User: The target is a bacterial nucleotidyltransferase, with this sequence: MTEDIRWKQRFHNYTNALQTLTEAVELGQQRPLTKLEKQGLIQGFEFTHELGWNVLKDYLESKGFTGIIGSRDTTRLAFKNALVADGDVWMDMIKDRNQTSHTYNLDVAERIAQDILQRFYPAFVALSATMVALRNAPDPQA

The starting nanobody, numbered sequentially like the target, is: QVQLQESGGGLVQAGGSLRLSCAASGNSVDIKDIGWYRQAPGKEREFVAAILGKRFTKYADSVKGRFTISRDNAKNTVYLQMNSLKPEDTAVYYCASLSSPYWGQGTQVTVSS

This is the structural model for those sequences.
Amino acid sequence: MTEDIRWKQRFHNYTNALQTLTEAVELGQQRPLTKLEKQGLIQGFEFTHELGWNVLKDYLESKGFTGIIGSRDTTRLAFKNALVADGDVWMDMIKDRNQTSHTYNLDVAERIAQDILQRFYPAFVALSATMVALRNAPDPQA
Amino acid sequence: QVQLQESGGGLVQAGGSLRLSCAASGNSVDIKDIGWYRQAPGKEREFVAAILGKRFTKYADSVKGRFTISRDNAKNTVYLQMNSLKPEDTAVYYCASLSSPYWGQGTQVTVSS
């Protein structure tokens, strides 16, 4: 069965982004991040979130859902279909992502960094765990 | 070529303990992001526990407090210590990479009442 390989390929990219984000999160869990490290953490969050909500959209489309417009609509449907448990957390990712162009402001950067470390990263791990369970056995192209 | 191999399953009384191992081969394999899943007969495969990076761990609510995931980098192995086992823990247990499509072949855990 090779129909709808799109979400699985995007999920592979998501897991690579999550690995890189994990490195930054581990650093922030050991000590306060420098300004430059916070920008890296925030950039990693942006990339991971972009991939994550598109994995959800691609998956939902593979299950016959149509007319999904943007990350907020995807998030609502994903929560309704039990693909994410923490719908409010995923909605807050969208809010924080809209503020990342303002991270030259140290207070904004710090709030977003703390949200990533405390709330968003665990939600990305949860998405990974969910989608791994939905992925077929380890021969994706045979 | 990465392969994951589970071991440590078996038959155990309710209240007992087992330790599962997930050994990775392929030398260049990074076991930073390994998860355990289980599948009972007639049920979908479900998440049990994961370890990411050096120490981030996550557990399903049903096993929290009873199961512990850990990693020994020197042995390229991830462990699942399962304490206070219940009959509902009966399943085939699989380890999987969270970043690659590698799954183990599974090990049977049977908890008798």
């Amino acid at each position: 069965m090779t129909e709808d390989i799109r979400w699985k390929q995007r999920f592979h990219n998501y897991t690579n982004a999550l690995q890189t984000l994990t490195e930054a999160v581990e650093l922030g869990q050991q000590r306060p991040l420098t300004k430059l490290e916070k920008q890296g953490l925030i950039q990693g969050f942006e990339f991971t979130h972009e991939l994550g909500w598109n994995v959800l959209k691609d998956y939902l489309e593979s299950k016959g859902f149509t007319g999904i417009i943007g990350s907020r609509d995807t998030t609502r449907l994903a929560f309704k279909n039990a693909l994410v448990a923490d719908g409010d957390v995923w909605m807050d990712m969208i809010k924080d992502r809209n503020q990342t162009s303002h991270t030259y402001n140290l207070d904004v950067a710090e709030r977003i960094a703390q949200d990533i470390l405390q709330r968003f990263y665990p939600a990305f791990v949860a998405l990974s765990a969910t989608m791994v369970a939905l992925r077929n056995a380890p021969d994706p192209q045979a | 070529q990465v392969q994951l191999q589970e071991s440590g399953g078996g038959l155990v009384q309710a209240g007992g303990s087992l330790r599962l191992s997930c050994a990775a081969s392929g030398n260049s394999v990074d076991i930073k992001d390994i998860g355990w899943y289980r599948q009972a007969p007639g049920k979908e495969r479900e998440f049990v526990a994961a370890i990411l990076g050096k120490r981030f761990t996550k557990y399903a609510d049903s096993v929290k407090g009873r199961f512990t995931i850990s990693r020994d980098n020197a042995k390229n192995t991830v462990y699942l210590q399962m304490n206070s086992l219940k009959p509902e823990d009966t399943a085939v247990y699989y380890c999987a990479s969270l970043s690659s499509p590698y799954w183990g072949q599974g090990t049977q855990v049977t908890v008798s009442s």

All structures and outcomes here are computed predictions, and none is an experimental measurement.

The first step is F56->P/A96->G in the binder. F56, in CDR2, rests against the target's Y121, P122 and V125, while A96, in CDR3, grazes its V132. What happens?

Expert: The pair is predicted to be strongly deleterious, leaving no reliable binding pose. Proline removes a broad aromatic surface and glycine loosens the backbone, so either could be responsible.

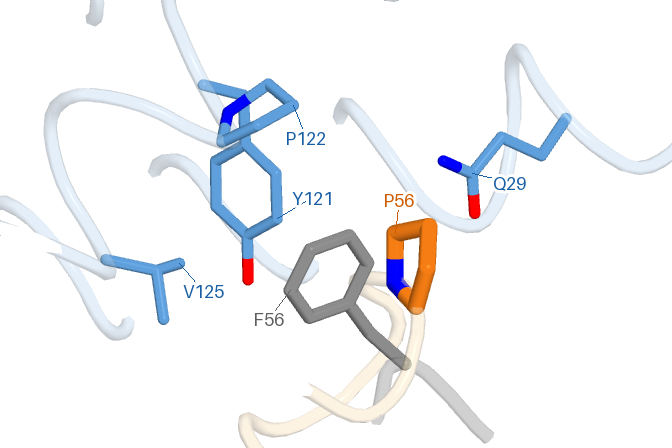
F56->P, overlaid on the earlier pose, by target Q29, Y121, P122 and V125, with the old side chain gray, the new one orange and target residues blue. Dashes in these pictures mark polar contacts in a single prediction; the text counts only contacts that most of the models share.

User: What about P101->D? This CDR3 proline brushes the target's R135 and P138.

Expert: The prediction is deleterious, and the binder's placement becomes uncertain. Proline's rigidity may help shape the loop.

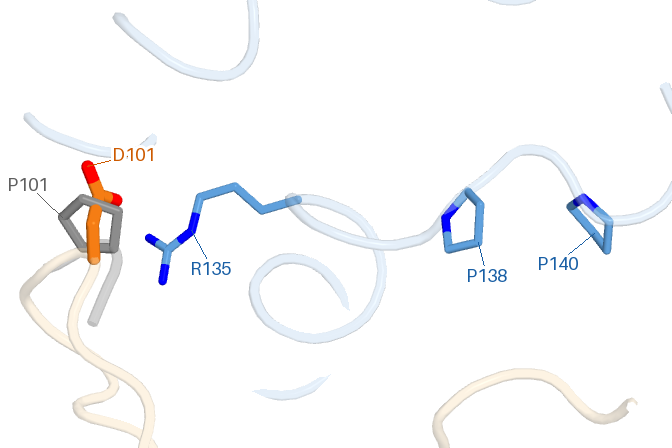
P101->D with target R135, P138 and P140.

User: Next is K54->H/A96->L. K54, in CDR2, lies against target E26 and hydrogen-bonds to it through the backbone, and A96 grazes target V132.

Expert: Together they are predicted to be strongly deleterious. No dependable pose emerges. Leucine may crowd the base of CDR3, but the two effects can't be separated.

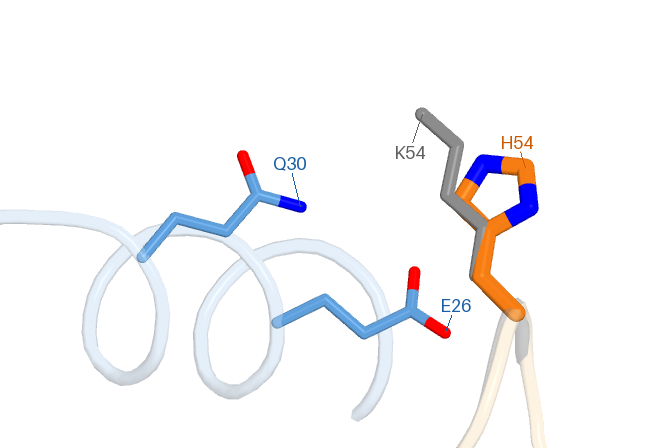
K54->H, overlaid on the earlier pose, near target E26 and Q30.

User: And S99->G? This CDR3 serine's backbone hydrogen-bonds to target T15.

Expert: It is predicted to be neutral, so the starting design stays. G99 makes no lasting contact, binder L98 shifts from target V132 to T15 and R135, and binder W103 reaches target N136. Framework Y37 loses its hydrogen bond to target A129. The gains and losses seem to cancel.

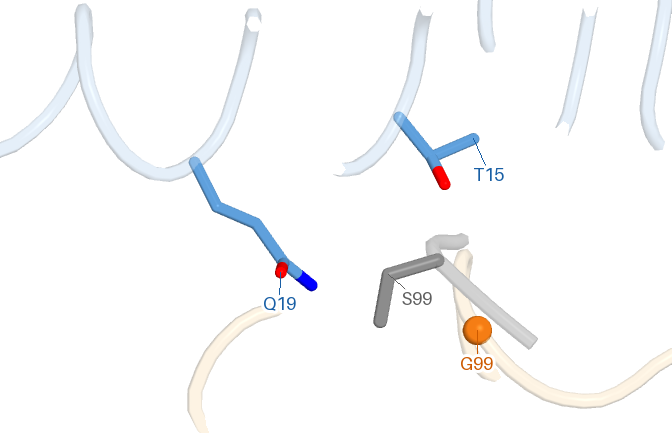
S99->G beside target T15 and Q19.

User: How does G53->S fare? G53, in CDR2, only skims target T22 and E26.

Expert: A large deleterious effect is predicted, with no trustworthy pose. The loop may need glycine's small size or its backbone freedom.

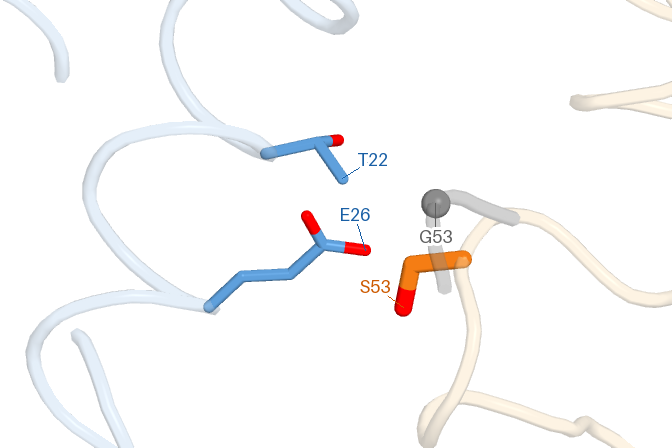
G53->S facing target T22 and E26.

User: What about L52->Q, where the CDR2 leucine sits against target V125?

Expert: This is predicted to be strongly beneficial, and it becomes the best design so far. Q52 keeps V125 and also reaches target L18. Its longer side chain probably spans the two helices better, with a polar tip that tolerates water.

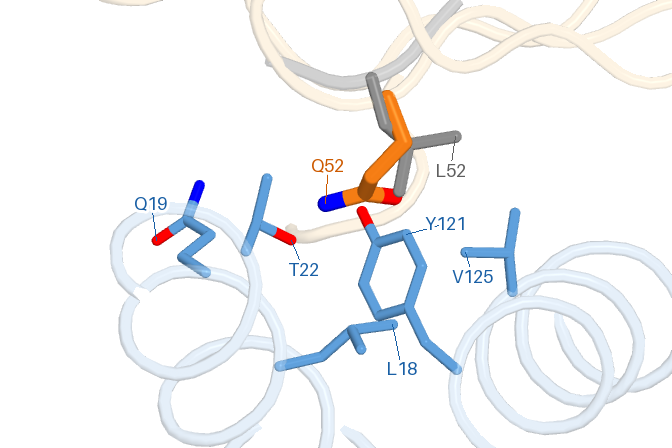
L52->Q among target L18, Q19, T22, Y121 and V125.

User: With Q52 in place, what does P101->D do? The proline now just brushes target R135.

Expert: Here it is predicted to be strongly deleterious. D101 lies against R135 and forms a salt bridge with it, so the contacts don't explain the loss. Giving up proline's rigidity might cost more than the charge pair returns.

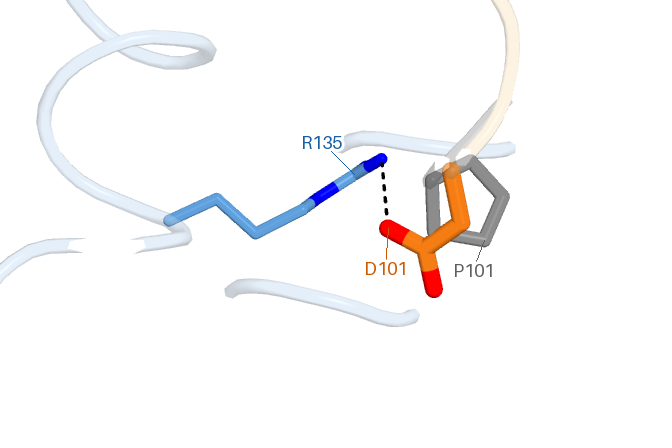
P101->D next to target R135.

User: And S99->N? S99 now hydrogen-bonds to target Q19 and, through its backbone, to H12 and T15.

Expert: The predicted effect is neutral, and serine stays. N99 keeps the backbone bonds, adds hydrogen bonds to target T15 and N16, and rests against T15 and Q19. One set of polar partners is apparently as good as another.

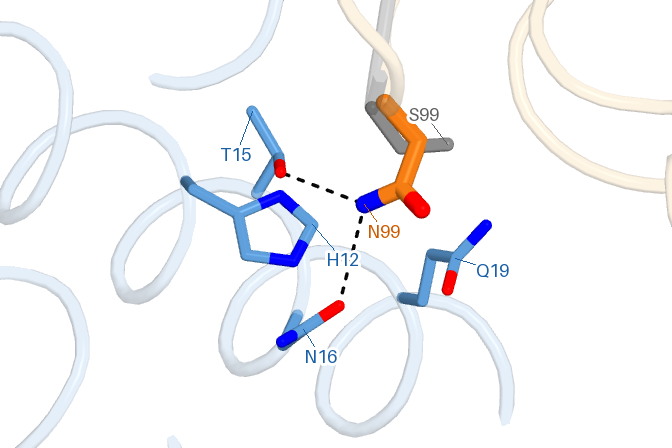
S99->N with target H12, T15, N16 and Q19.

User: Next is S97->K in CDR3, where the serine's backbone hydrogen-bonds to target R135.

Expert: That mutation is predicted to be strongly deleterious. K97 hardly reaches R135, and binder S99 loses its bonds to target T15 and Q19. A long, positive side chain near arginine may displace the loop.

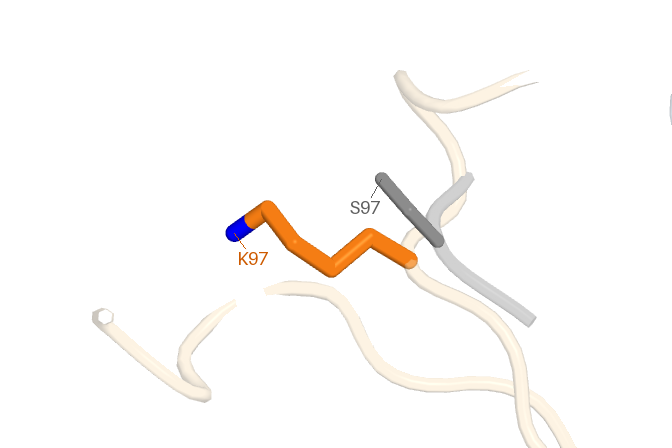
S97->K, with no target residue close enough to be drawn.

User: What about K58->L/P101->D? K58, in CDR2, touches target A126, and P101 brushes target R135.

Expert: The combination is predicted to be beneficial and is carried forward. L58 covers target V125 as well as A126, while D101 forms a salt bridge with R135 and a hydrogen bond to N136. Binder R45 reaches target P138, though S99's bond to T15 goes. Since D101 alone was deleterious, leucine on this nonpolar patch is a plausible source of the gain, but the two may depend on each other.

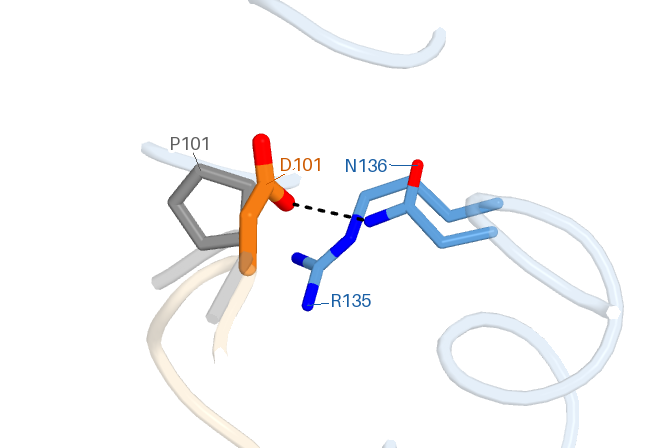
P101->D beside target R135 and N136.

User: How does S99->N do in this design, where S99 hydrogen-bonds to target Q19?

Expert: It again comes out neutral in the prediction and isn't kept. N99 retains that bond and leans on Q19. Binder Q52 regains target L18, while D101's bond to target N136 and some framework contacts slip away. Position 99 seems tolerant.

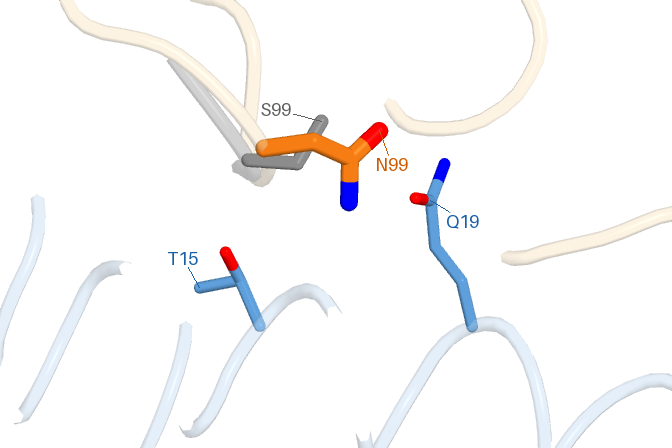
S99->N near target T15 and Q19.

User: And F56->Q, replacing the ring that lies on target Y121, P122 and V125?

Expert: The prediction is strongly deleterious. Q56 hydrogen-bonds to target E26 and Q29 and still touches Y121, but leaves P122 and V125. Exposed polar bonds probably can't repay the lost hydrophobic cover.

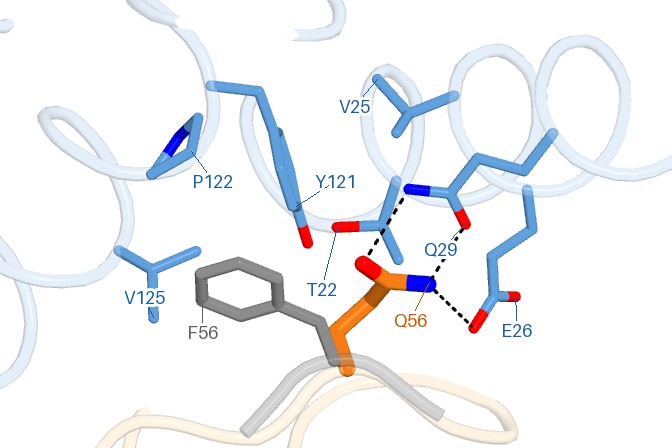
F56->Q with target residues including E26, Q29, Y121, P122 and V125.

User: Next is G53->S/D101->Q. G53 skims target T22 and E26, and D101 bonds to target R135 and N136.

Expert: These are predicted to be deleterious. S53 gains a hydrogen bond to E26, but uncharged Q101 loses the salt bridge and the N136 bond. Either could matter, and serine at 53 was already unfavorable by itself.

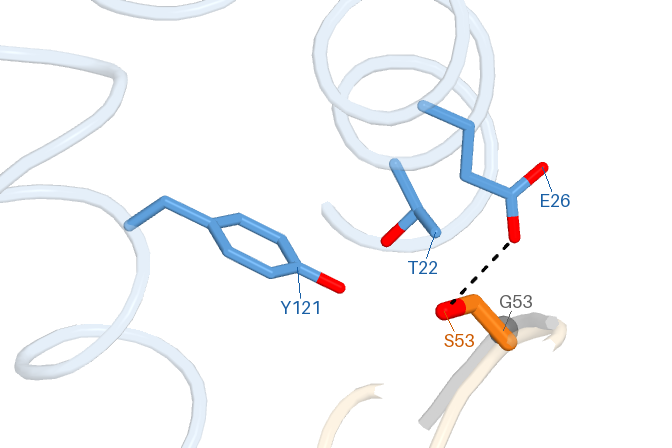
G53->S near target T22, E26 and Y121.

User: What about V29->A/K54->H? V29, in CDR1, has no stable target contact, and K54 touches target E26 with a backbone hydrogen bond.

Expert: A beneficial effect is predicted, making this the best design so far. H54 keeps the backbone bond and adds a side-chain bond to E26, while A29 stays off the target. Binder Q52 regains target L18, and D101 loses target N136. Histidine's extra bond may explain the gain, though A29 could help indirectly. The result also suggests that A96->L was the problem in the earlier pairing, although the background differs.

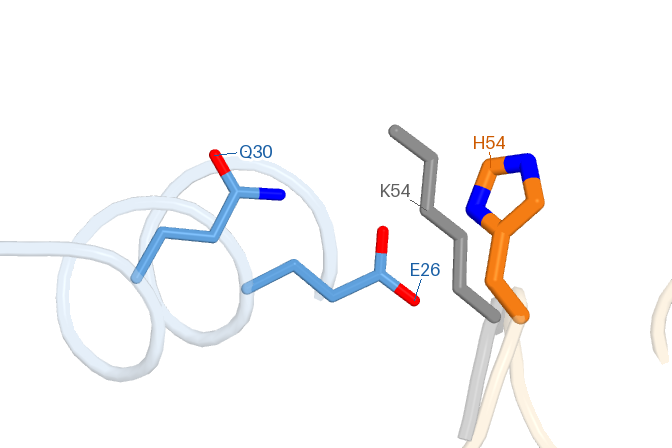
K54->H beside target E26 and Q30.

User: And S97->E/L98->I in CDR3? S97 now grazes target V132 and R135, and L98 rests on V132.

Expert: The pair is predicted to be deleterious. Both new residues make backbone bonds to R135, and I98 keeps V132, but binder D33 loses its hydrogen bond to target Q19. The loop may sit less well with a longer residue at 97 or a β-branched one at 98.

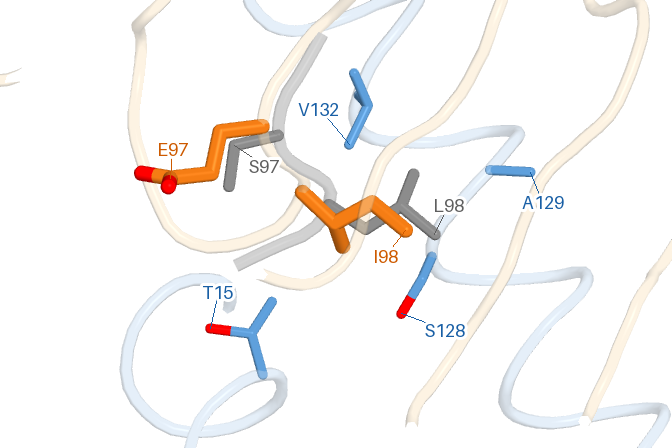
S97->E/L98->I with target T15, S128, A129 and V132.

User: How about F56->W/D101->E? F56 covers target Y121, P122 and V125, and D101 forms a salt bridge with target R135.

Expert: Deleterious is the prediction. W56 touches the same residues, while E101 stays against R135 without the salt bridge. Glutamate's extra length may misplace the charge, but tryptophan could also contribute.

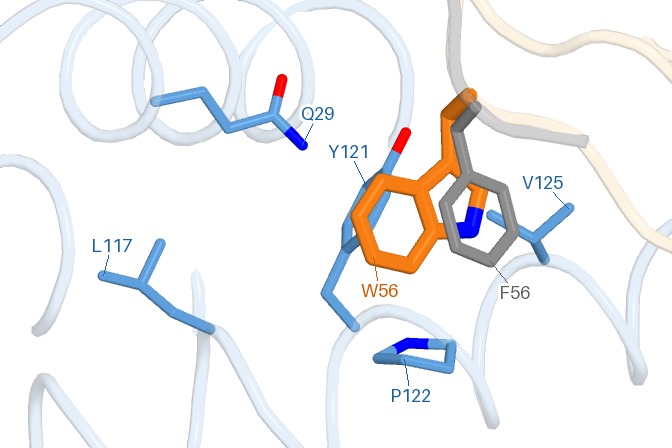
F56->W among target Q29, L117, Y121, P122 and V125.

User: What does G53->W do, at the glycine skimming target T22 and E26?

Expert: It is predicted to be strongly deleterious, and the binder finds no convincing pose. As with serine, the likely trouble is adding a side chain where space or backbone geometry favors none.

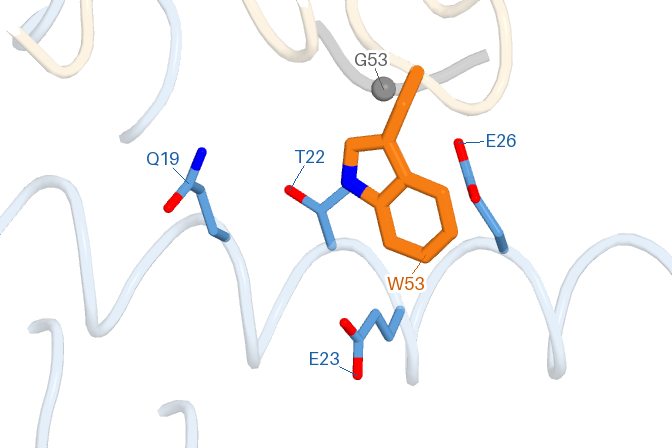
G53->W, overlaid on the earlier pose, by target Q19, T22, E23 and E26.

User: And F56->W alone, at the ring covering target Y121, P122 and V125?

Expert: By itself it is also predicted to be deleterious. The partners are unchanged, so the contacts give no clear reason, though the larger ring may fit less snugly. This means the earlier paired loss can't be pinned on D101->E.

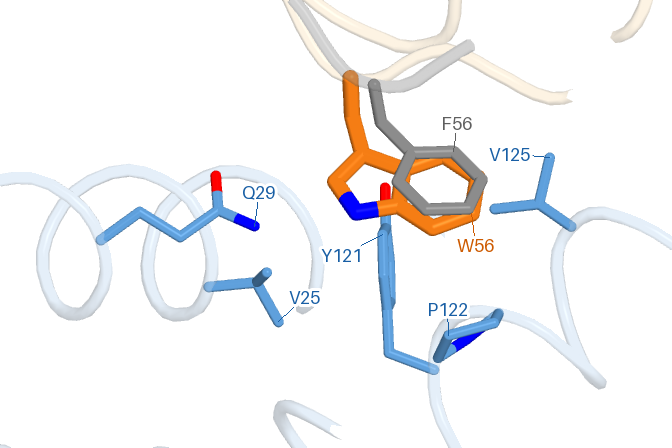
F56->W with target V25, Q29, Y121, P122 and V125.

User: Which design is best overall, and what does this target want?

Expert: The best carries V29->A/L52->Q/K54->H/K58->L/P101->D and is predicted to be far better than the start, with a confidently modelled interface. Its sequence is: QVQLQESGGGLVQAGGSLRLSCAASGNSADIKDIGWYRQAPGKEREFVAAIQGHRFTLYADSVKGRFTISRDNAKNTVYLQMNSLKPEDTAVYYCASLSSDYWGQGTQVTVSS

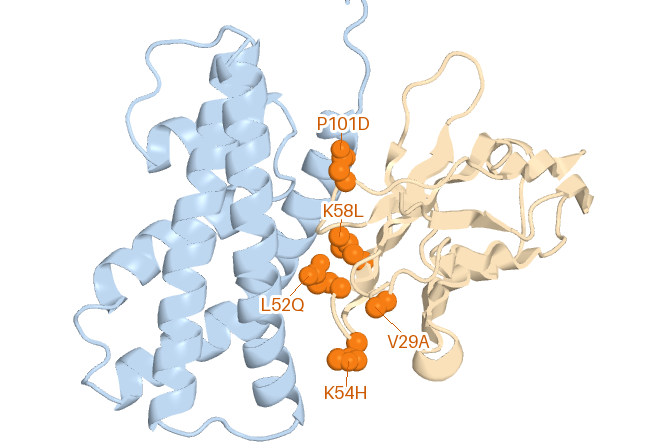
The final complex, with the target pale blue, the binder pale orange and side chains that differ from the start as orange spheres.

The predictions favor a binder that covers the target's nonpolar helical face and places polar groups around it. In CDR2, that means glutamine at 52 reaching target L18 and V125, the clearest single gain, and phenylalanine at 56 over Y121, P122 and V125. Leucine at 58 on target V125 and A126 and histidine at 54 bonding to E26 also look suitable, though each arrived with another mutation.

Binder Y37, F47, L98 and W103 cover the stretch from target A129 to N136, and binder D33 and S99 hydrogen-bond to target Q19. Binder S100 and D101 hold target R135, but aspartate at 101 is favored only in designs that also have L58. Position 99 accepts glycine, serine or asparagine.

The predictions argue against adding a side chain at binder position 53, replacing F56 with something polar or bulkier, or putting lysine at 97. Changes at 96 and glutamate at 97 are also suspect, though seen only in pairs. A new hydrogen bond or salt bridge is not enough when it likely costs loop shape or hydrophobic cover.